Student: The target is 3-hydroxyacyl-ACP dehydratase from Corallincola: MELPTVSDVITSEASVTLQMTIDDALPYFKGHFPNAPILPGVALLNWAEHFAKQYFILNAVFKGVDNLKFQQVVKPCSLLNLSLSYNQEKQSVQFEYTSPEHKHASGRILFTS

The starting antibody Fv, numbered sequentially along each chain, is: VH: QVQLVQSGAEVKKPGSSVKVSCKASGGTFSNDLISWVRQAPGQGLEWMGWILTSNGRTNYAQKFQGRVIITADESSNTAYMELNSLKSEDTAVYYCAKYEILRAKKSNLILALYFDIWGQGTMVTVSS VL: DIVLTQTPLSLPVSLGDQASISCRSSQSVLPNDPVMSIHWYLQKPGQSPKLLIYKVSNRASGVPDRFSGSGSGTDFTLKISRVEAEDLGVYFCSQLGQDHSTTFGAGTKLELK

Here is the predicted structure of the unmutated complex.
């Protein structure tokens, strides 16, 4: 899995936000729709899971996803924010992808203990 | 508070295997992240891999993938590192080390992650 | 793969000197990232390594204030304002990867002239 370049990490009591650059050199854009490069929704989900494990959960196993929404497609861009927040009672991580002008995707990643 | 006590020194022949133990004293292994780190004579520290003691998940350094097996036994509060197909280059002191995981109370966000406690080290000598 | 380059590899000093040890990372460290950060360990002769500084600049419990860490991006420094005999040994910097693996620098031996 190829990961995006992370340019900043912003933490609060409740969440972490990753500021990312979506480079057109990422393999997800290669050879697919050359005049309309679109990041696959599965890449967004895989990235959210990866960073959720990195910042919140060391020992949980991926169970599934619910409340998954894809809105504005993601193209190569200088800034895409991924916000993650953890709910320990439900053993879940809420994620949301945004840019300055759009909301791109959101969902809830479920883990087992 | 918690101390890590390792098994004694070992002398091994090339091609054999070694299994080093690391026991928690003054506490238990419960949801702990334990790494194995080795140091050849006169050399620096080399990370080998970690284990999550709660579920047995491991992550191995690429150099040791296929030769190292890290396990944990919750009932004995002991972690183990087994290194197979030993070579003379595997002569080293082997340490277990426990990560400290600092978390935000409300969100469980990791605030810091670093080695807190190290075992005393186990010398493994590989020679014919 | 993260590579940490420490300089110098050997640092001869007199007691009371100021000492400065450099650690350069092949992968930039974002200042607010709680996971992928730089830590410093001291290994005294015949002993296991012990934590000295975590997350660039935070002294571990019981570490004297003559030790300070600083840096950003790829360049990090450990300073000792006045070297004492108990400070002699090998200093290692380390950095965590995205998967909580650890990389160590080669070490800097602080020794008497």
């Amino acid at each position: 899995m190829e990961l995006p370049t992370v340019s900043d990490v912003i933490t609060s009591e409740a969440s972490v936000t990753l500021q990312m650059t979506i480079d057109d050199a990422l393999p997800y854009f290669k050879g697919h729709f050359p005049n309309a490069p679109i990041l696959p929704g599965v890449a967004l989900l895989n990235w959210a899971e990866h960073f959720a494990k990195q910042y919140f959960i060391l020992n949980a196993v991926f169970k599934g996803v619910d409340n998954l929404k894809f809105q504005q497609v993601v193209k190569p861009c200088s800034l895409l924010n991924l916000s993650l927040s953890y709910n320990q009672e439900k053993q879940s991580v809420q994620f949301e992808y945004t840019s300055p002008e759009h909301k791109h995707a959101s969902g809830r990643i479920l883990f087992t203990s | 508070q918690v101390q890590l006590v390792q098994s004694g020194a070992e002398v091994k022949k090339p091609g054999s295997s070694v299994k080093v133990s690391c026991k928690a004293s003054g506490g238990t292994f419960s949801n702990d992240l334990i790494s194995w780190v080795r140091q050849a004579p006169g050399q620096g520290l080399e990370w080998m891999g970690w284990i999550l003691t709660s579920n047995g998940r491991t992550n191995y350094a690429q150099k040791f993938q296929g030769r190292v097996i890290i396990t944990a036994d919750e009932s004995s509060n002991t972690a183990y590192m087994e290194l197979n197909s030993l070579k003379s280059e595997d002569t080293a002191v082997y340490y277990c080390a426990k990560y400290e995981i600092l978390r935000a109370k409300k969100s469980n966000l990791i605030l810091a992650l670093y080695f807190d406690i190290w075992g005393q080290g186990t010398m493994v000598t590989v020679s014919s | 793969d993260i590579v940490l380059t420490q300089t110098p590899l050997s640092l001869p000093v007199s007691l009371g000197d100021q000492a400065s040890i450099s650690c350069r990372s092949s992968q930039s460290v974002l200042p607010n990232d709680p996971v992928m950060s730089i830590h410093w360990y001291l290994q005294k002769p015949g002993q296991s390594p012990k934590l000295l500084i975590y997350k660039v600049s935070n002294r571990a419990s019981g570490v004297p204030d003559r030790f300070s860490g600083s840096g950003s991006g790829t360049d990090f420094t450990l300073k000792i304002s006045r070297v004492e005999a108990e400070d002699l040994g090998v200093y290692f910097c380390s950095q965590l990867g995205q998967d909580h693996s650890t990389t160590f620098g080669a070490g800097t031996k602080l020794e008497l002239k």

Tutor: All structures and outcomes here come from computation, not from experiment.

Student: What happens with heavy N55E, N108R and L109F?

Tutor: Predicted affinity falls sharply. In CDR-H3, heavy L109 rests against target V16, Y55 and F56, whereas phenylalanine keeps only F56. Heavy R108 loosens the contact with target Y86, heavy E55 loses a faint CDR-H2 contact, and the pose shifts. No single mutation can be blamed.

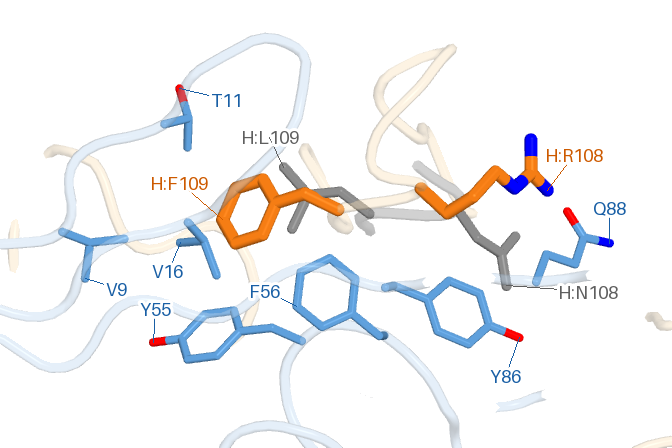
Heavy L109F and N108R near target V16, Y55, F56 and Y86, with old side chains gray, new ones orange and target residues blue. Only one of the repeated predictions is pictured each time, with dashes for its possible hydrogen bonds; the text goes by what most predictions agree on, which may be fewer bonds.

Student: And heavy K106R with light L30D and N32L?

Tutor: This is a far poorer predicted binder than the start. It cannot be placed reliably, so its contacts are unknown. Light L30, in CDR-L1, lies along target strand residues V6, S7 and D8, and an aspartate there might be repelled by D8.

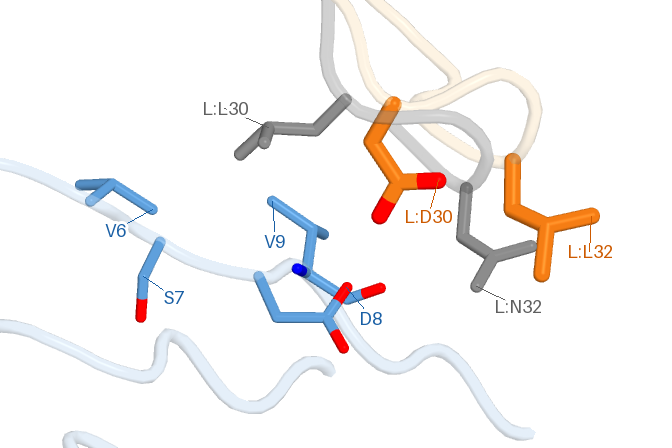
Light L30D and N32L, laid onto the earlier pose, beside target V6 to V9.

Student: What about heavy N55D, A104K and N108L?

Tutor: They are predicted to impair binding. Heavy K104 reaches target E13, but heavy L108 leaves target Y86. The pose shifts, and heavy R103 and I110 lose their hydrogen bonds to the target backbone at F56 and Y55, which may outweigh the gain.

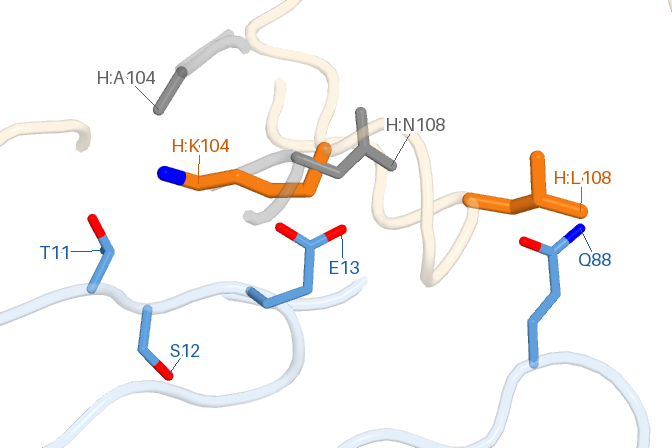
Heavy N108L and A104K near target E13 and Q88, with the old binder laid onto the new pose.

Student: How do heavy L113M with light P31K and Q98H fare?

Tutor: Predicted affinity rises, and this mutant becomes the running best. In CDR-L3, light H98 keeps the glutamine's contact with target Q54 and adds H50 on the same helix. The other two positions make no lasting contact before or after, so the histidine ring is a plausible cause, though it is not tested alone.

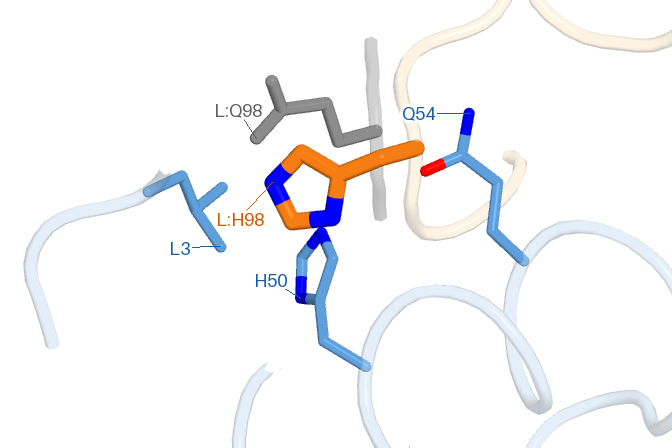
Light Q98H beside target L3, H50 and Q54.

Student: What do heavy A104L with light P34G and V35L do?

Tutor: By the model, the mutant is much less likely to bind, and it has no dependable pose. In the running best, light P34 touches target T11 and Y55, and light V35 touches target Q54 and Y55. Replacing rigid proline with glycine may remove packing and slacken CDR-L1.

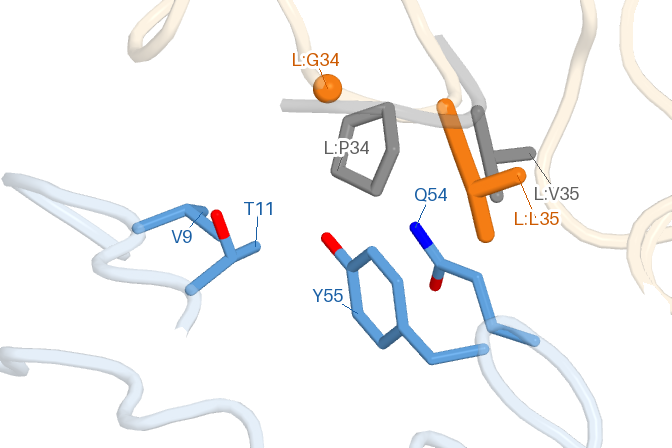
Light V35L and P34G, laid onto the earlier pose, near target T11, Q54 and Y55.

Student: And heavy S107F alone?

Tutor: It is predicted to be deleterious. The serine hydrogen-bonds to the backbone of target E13 and sits against A14. Phenylalanine loses both and only grazes target Y86 and Q88, suggesting that this target loop suits a small polar partner.

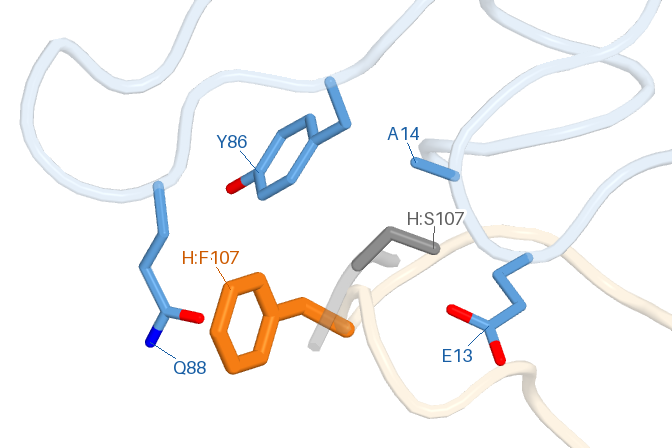
Heavy S107F with target E13, A14, Y86 and Q88.

Student: What does heavy I110W do?

Tutor: Predicted affinity drops steeply. Tryptophan spreads over target Y55, F56 and L58, but the isoleucine's main-chain hydrogen bond with Y55 disappears. Despite gains elsewhere, light P34, V35 and H98 each lose a contact, so the bulky ring may disturb the neighboring fit.

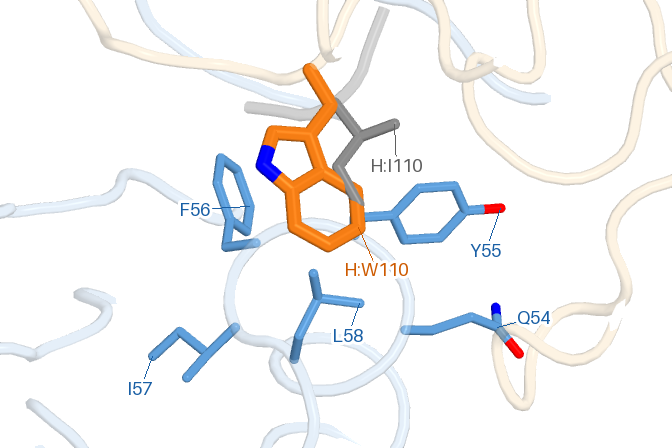
Heavy I110W beside target Y55, F56 and L58.

Student: How about light D33H?

Tutor: It is a far poorer predicted binder, with no trustworthy pose. Light D33 lies against target V9 and Y55 and hydrogen-bonds to Y55. A carboxylate is a good acceptor for a tyrosine hydroxyl, and histidine apparently cannot stand in.

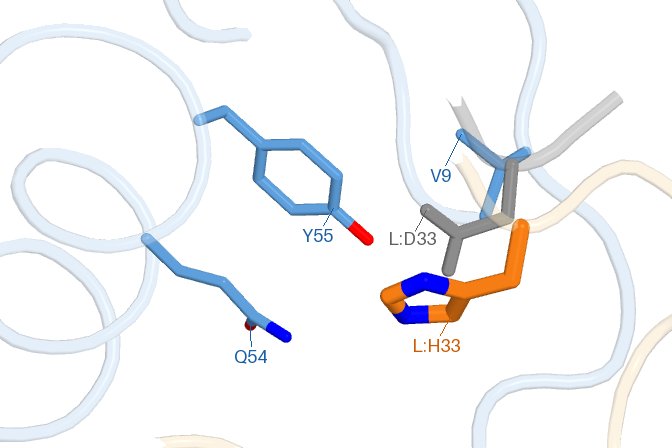
Light D33H near target V9, Q54 and Y55.

Student: And heavy S107R with light L30T and V35I?

Tutor: They are predicted to impair binding severely. Heavy R107 loses the serine's hold on target E13 and A14, again suggesting that a large residue fits badly. Light T30 keeps target S7 and D8 but gives up the hydrophobic V6 and V9, while light I35 retains the valine's partners.

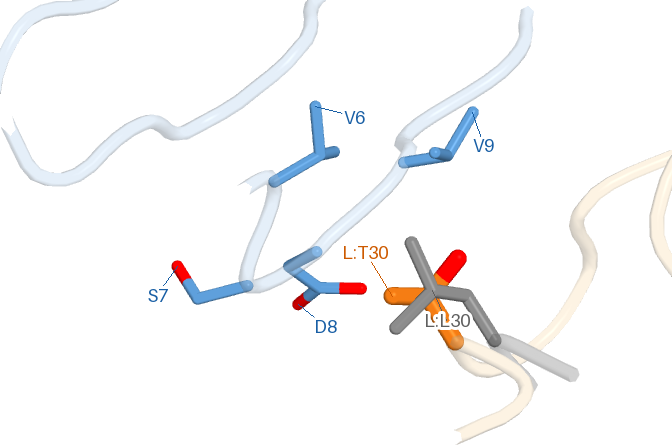
Light L30T beside target V6 to V9.

Student: What happens with heavy L109R?

Tutor: Predicted affinity falls a long way. Arginine keeps the leucine's contacts with target V16 and F56, and adds T11 and a hydrogen bond to the S12 backbone, so the local contacts do not explain it. Burying a charge among hydrophobic residues may be the cost.

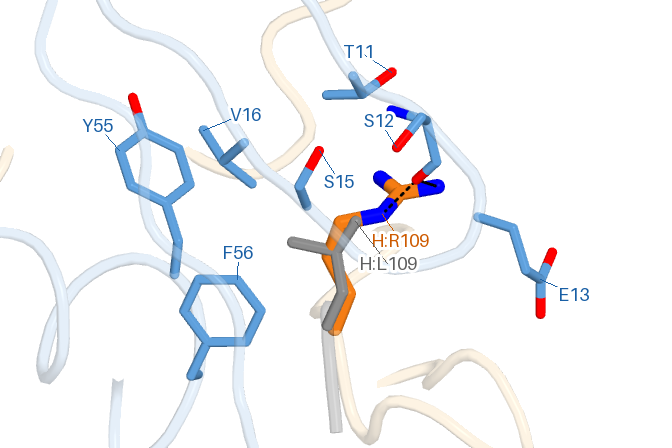
Heavy L109R among target T11, S12, V16 and F56.

Student: What about heavy L33F, S107N and L109N?

Tutor: The model finds this mutant much less likely to bind and cannot place it with confidence. Heavy L33, in CDR-H1, has no stable contact to lose. The other mutations alter the serine at target E13 and put a polar amide where leucine meets target V16 and F56; either could be responsible.

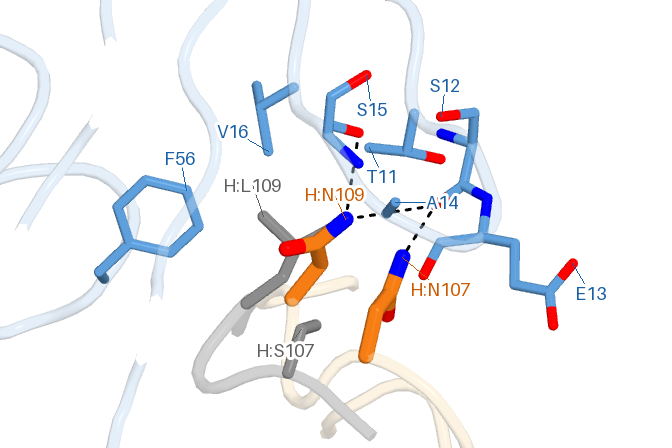
Heavy L109N and S107N near target E13, A14, V16 and F56.

Student: And heavy I101Y?

Tutor: It is predicted to be neutral and is not kept. Isoleucine brushes target L58, while tyrosine settles against I57. New hydrogen bonds elsewhere may be offset by lost light-chain packing at target H50 and Q54.

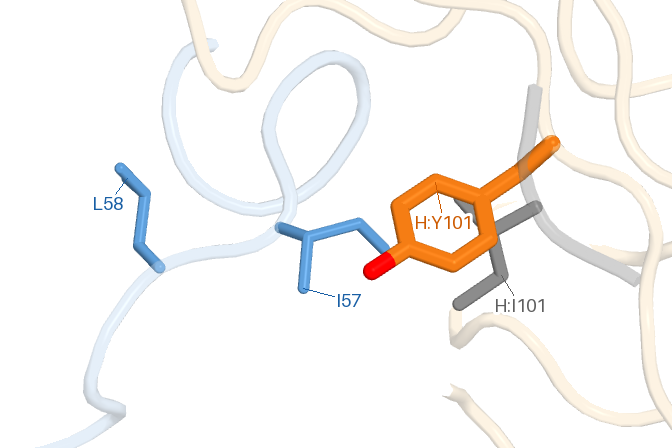
Heavy I101Y beside target I57 and L58.

Student: How does light D99E fare?

Tutor: It is a better predicted binder and becomes the running best. The aspartate has no steady partner, whereas light E99 hydrogen-bonds through its backbone to target Q54, as light G97 now does too. Some packing is lost elsewhere. With the charge unchanged, the benefit may come from how CDR-L3 sits.

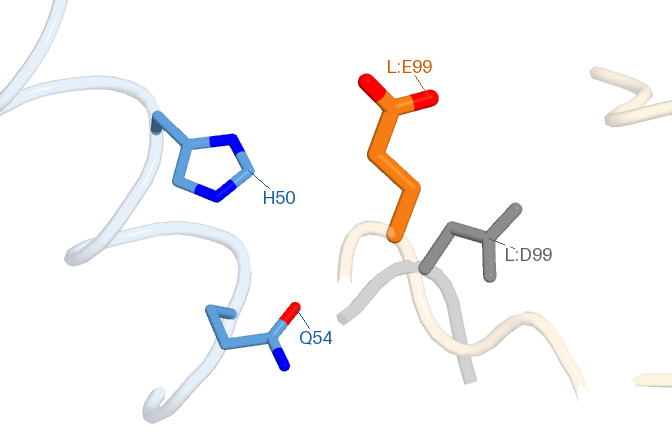
Light D99E near target H50 and Q54.

Student: What do light D33A, P34Q and G97L do?

Tutor: They are predicted to be strongly deleterious. Light A33 loses the packing and the hydrogen bond at target Y55, and light Q34 trades target T11 and Y55 for V9. Light L97 keeps its backbone bond to target Q54, so the losses around Y55 seem the likelier cause.

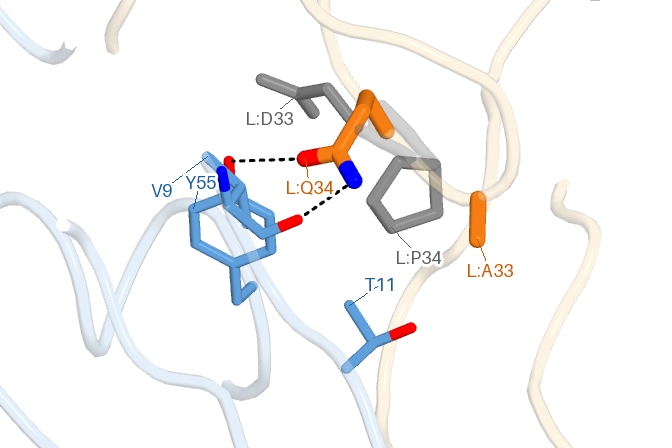
Light P34Q and D33A with target V9, T11 and Y55.

Student: And light L30P, K31R and L96I?

Tutor: They are predicted to improve binding, and all three join the running best. Where lysine made no stable contact, light R31 forms a salt bridge with target D8 and main-chain hydrogen bonds with S7 and V9. This pairing with the strand probably compensates for light P30 touching only target V6. Light I96, like the leucine, has no lasting contact.

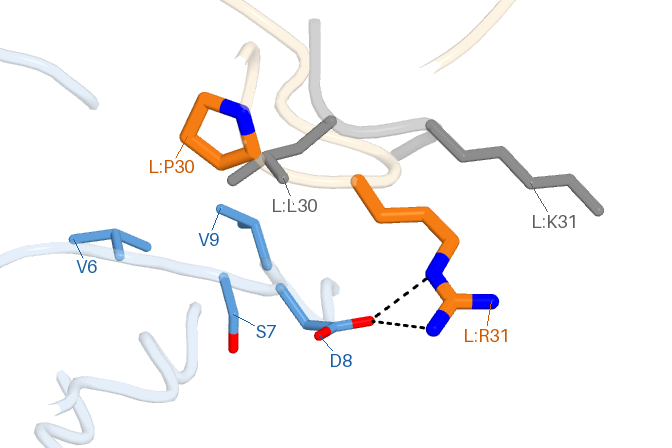
Light L30P and K31R beside target V6, S7, D8 and V9.

Student: What about heavy N108A and L109V with light D33G?

Tutor: Predicted affinity falls greatly. Heavy A108 still touches target Y86 but lacks the amide to hydrogen-bond to the F56 backbone, and light G33 loses target Y55 altogether. Heavy V109 keeps its packing and adds target V16, which points toward the other two mutations.

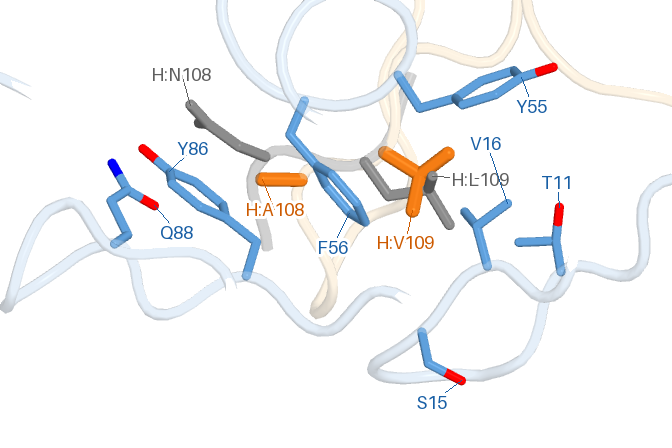
Heavy L109V and N108A near target T11, V16, F56 and Y86.

Student: And heavy R103K?

Tutor: Predicted affinity is about unchanged, so arginine stays. Lysine loses the hydrogen bond to the backbone of target F56, suggesting that this bond matters little here.

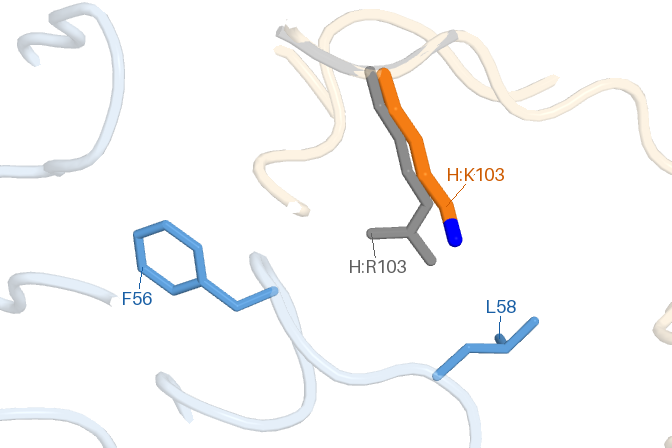
Heavy R103K near target F56 and L58.

Student: Which design is best overall?

Tutor: The one carrying heavy L113M and light L30P, P31R, L96I, Q98H and D99E. It is a far better predicted binder than the start, with a confidently modelled interface: VH: QVQLVQSGAEVKKPGSSVKVSCKASGGTFSNDLISWVRQAPGQGLEWMGWILTSNGRTNYAQKFQGRVIITADESSNTAYMELNSLKSEDTAVYYCAKYEILRAKKSNLILAMYFDIWGQGTMVTVSS VL: DIVLTQTPLSLPVSLGDQASISCRSSQSVPRNDPVMSIHWYLQKPGQSPKLLIYKVSNRASGVPDRFSGSGSGTDFTLKISRVEAEDLGVYFCSQIGHEHSTTFGAGTKLELK

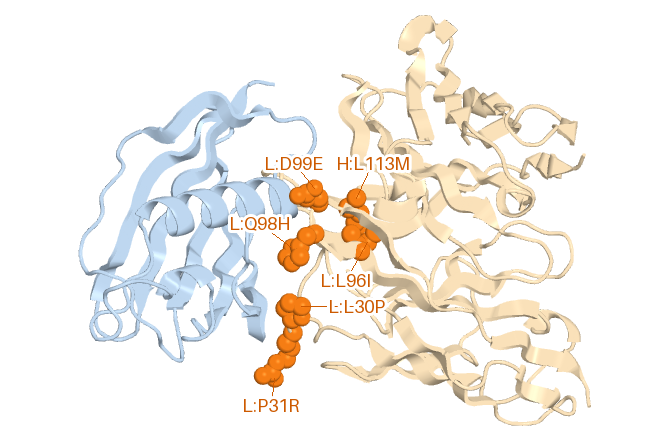
The final complex, with the target pale blue, the binder pale orange and side chains that differ from the start as orange spheres.

Student: So what does this target want from a binder?

Tutor: The predictions favor gripping target Q54, Y55 and F56 with both chains. On the heavy chain, that means a small hydrogen-bonding residue at 107, an amide at 108, and aliphatic side chains at 109 and 110. On the light chain, they favor D33 and P34 against target Y55, R31 along the strand at target D8, H98 against target H50, and E99 with its backbone toward target Q54. Several of these preferences rest on combined mutations.

They disfavor bulk at heavy 107 and 110, arginine at heavy 109, and replacing light D33. Extra contacts alone do not ensure higher predicted affinity: the gains come with new light-chain contacts around an unmutated core.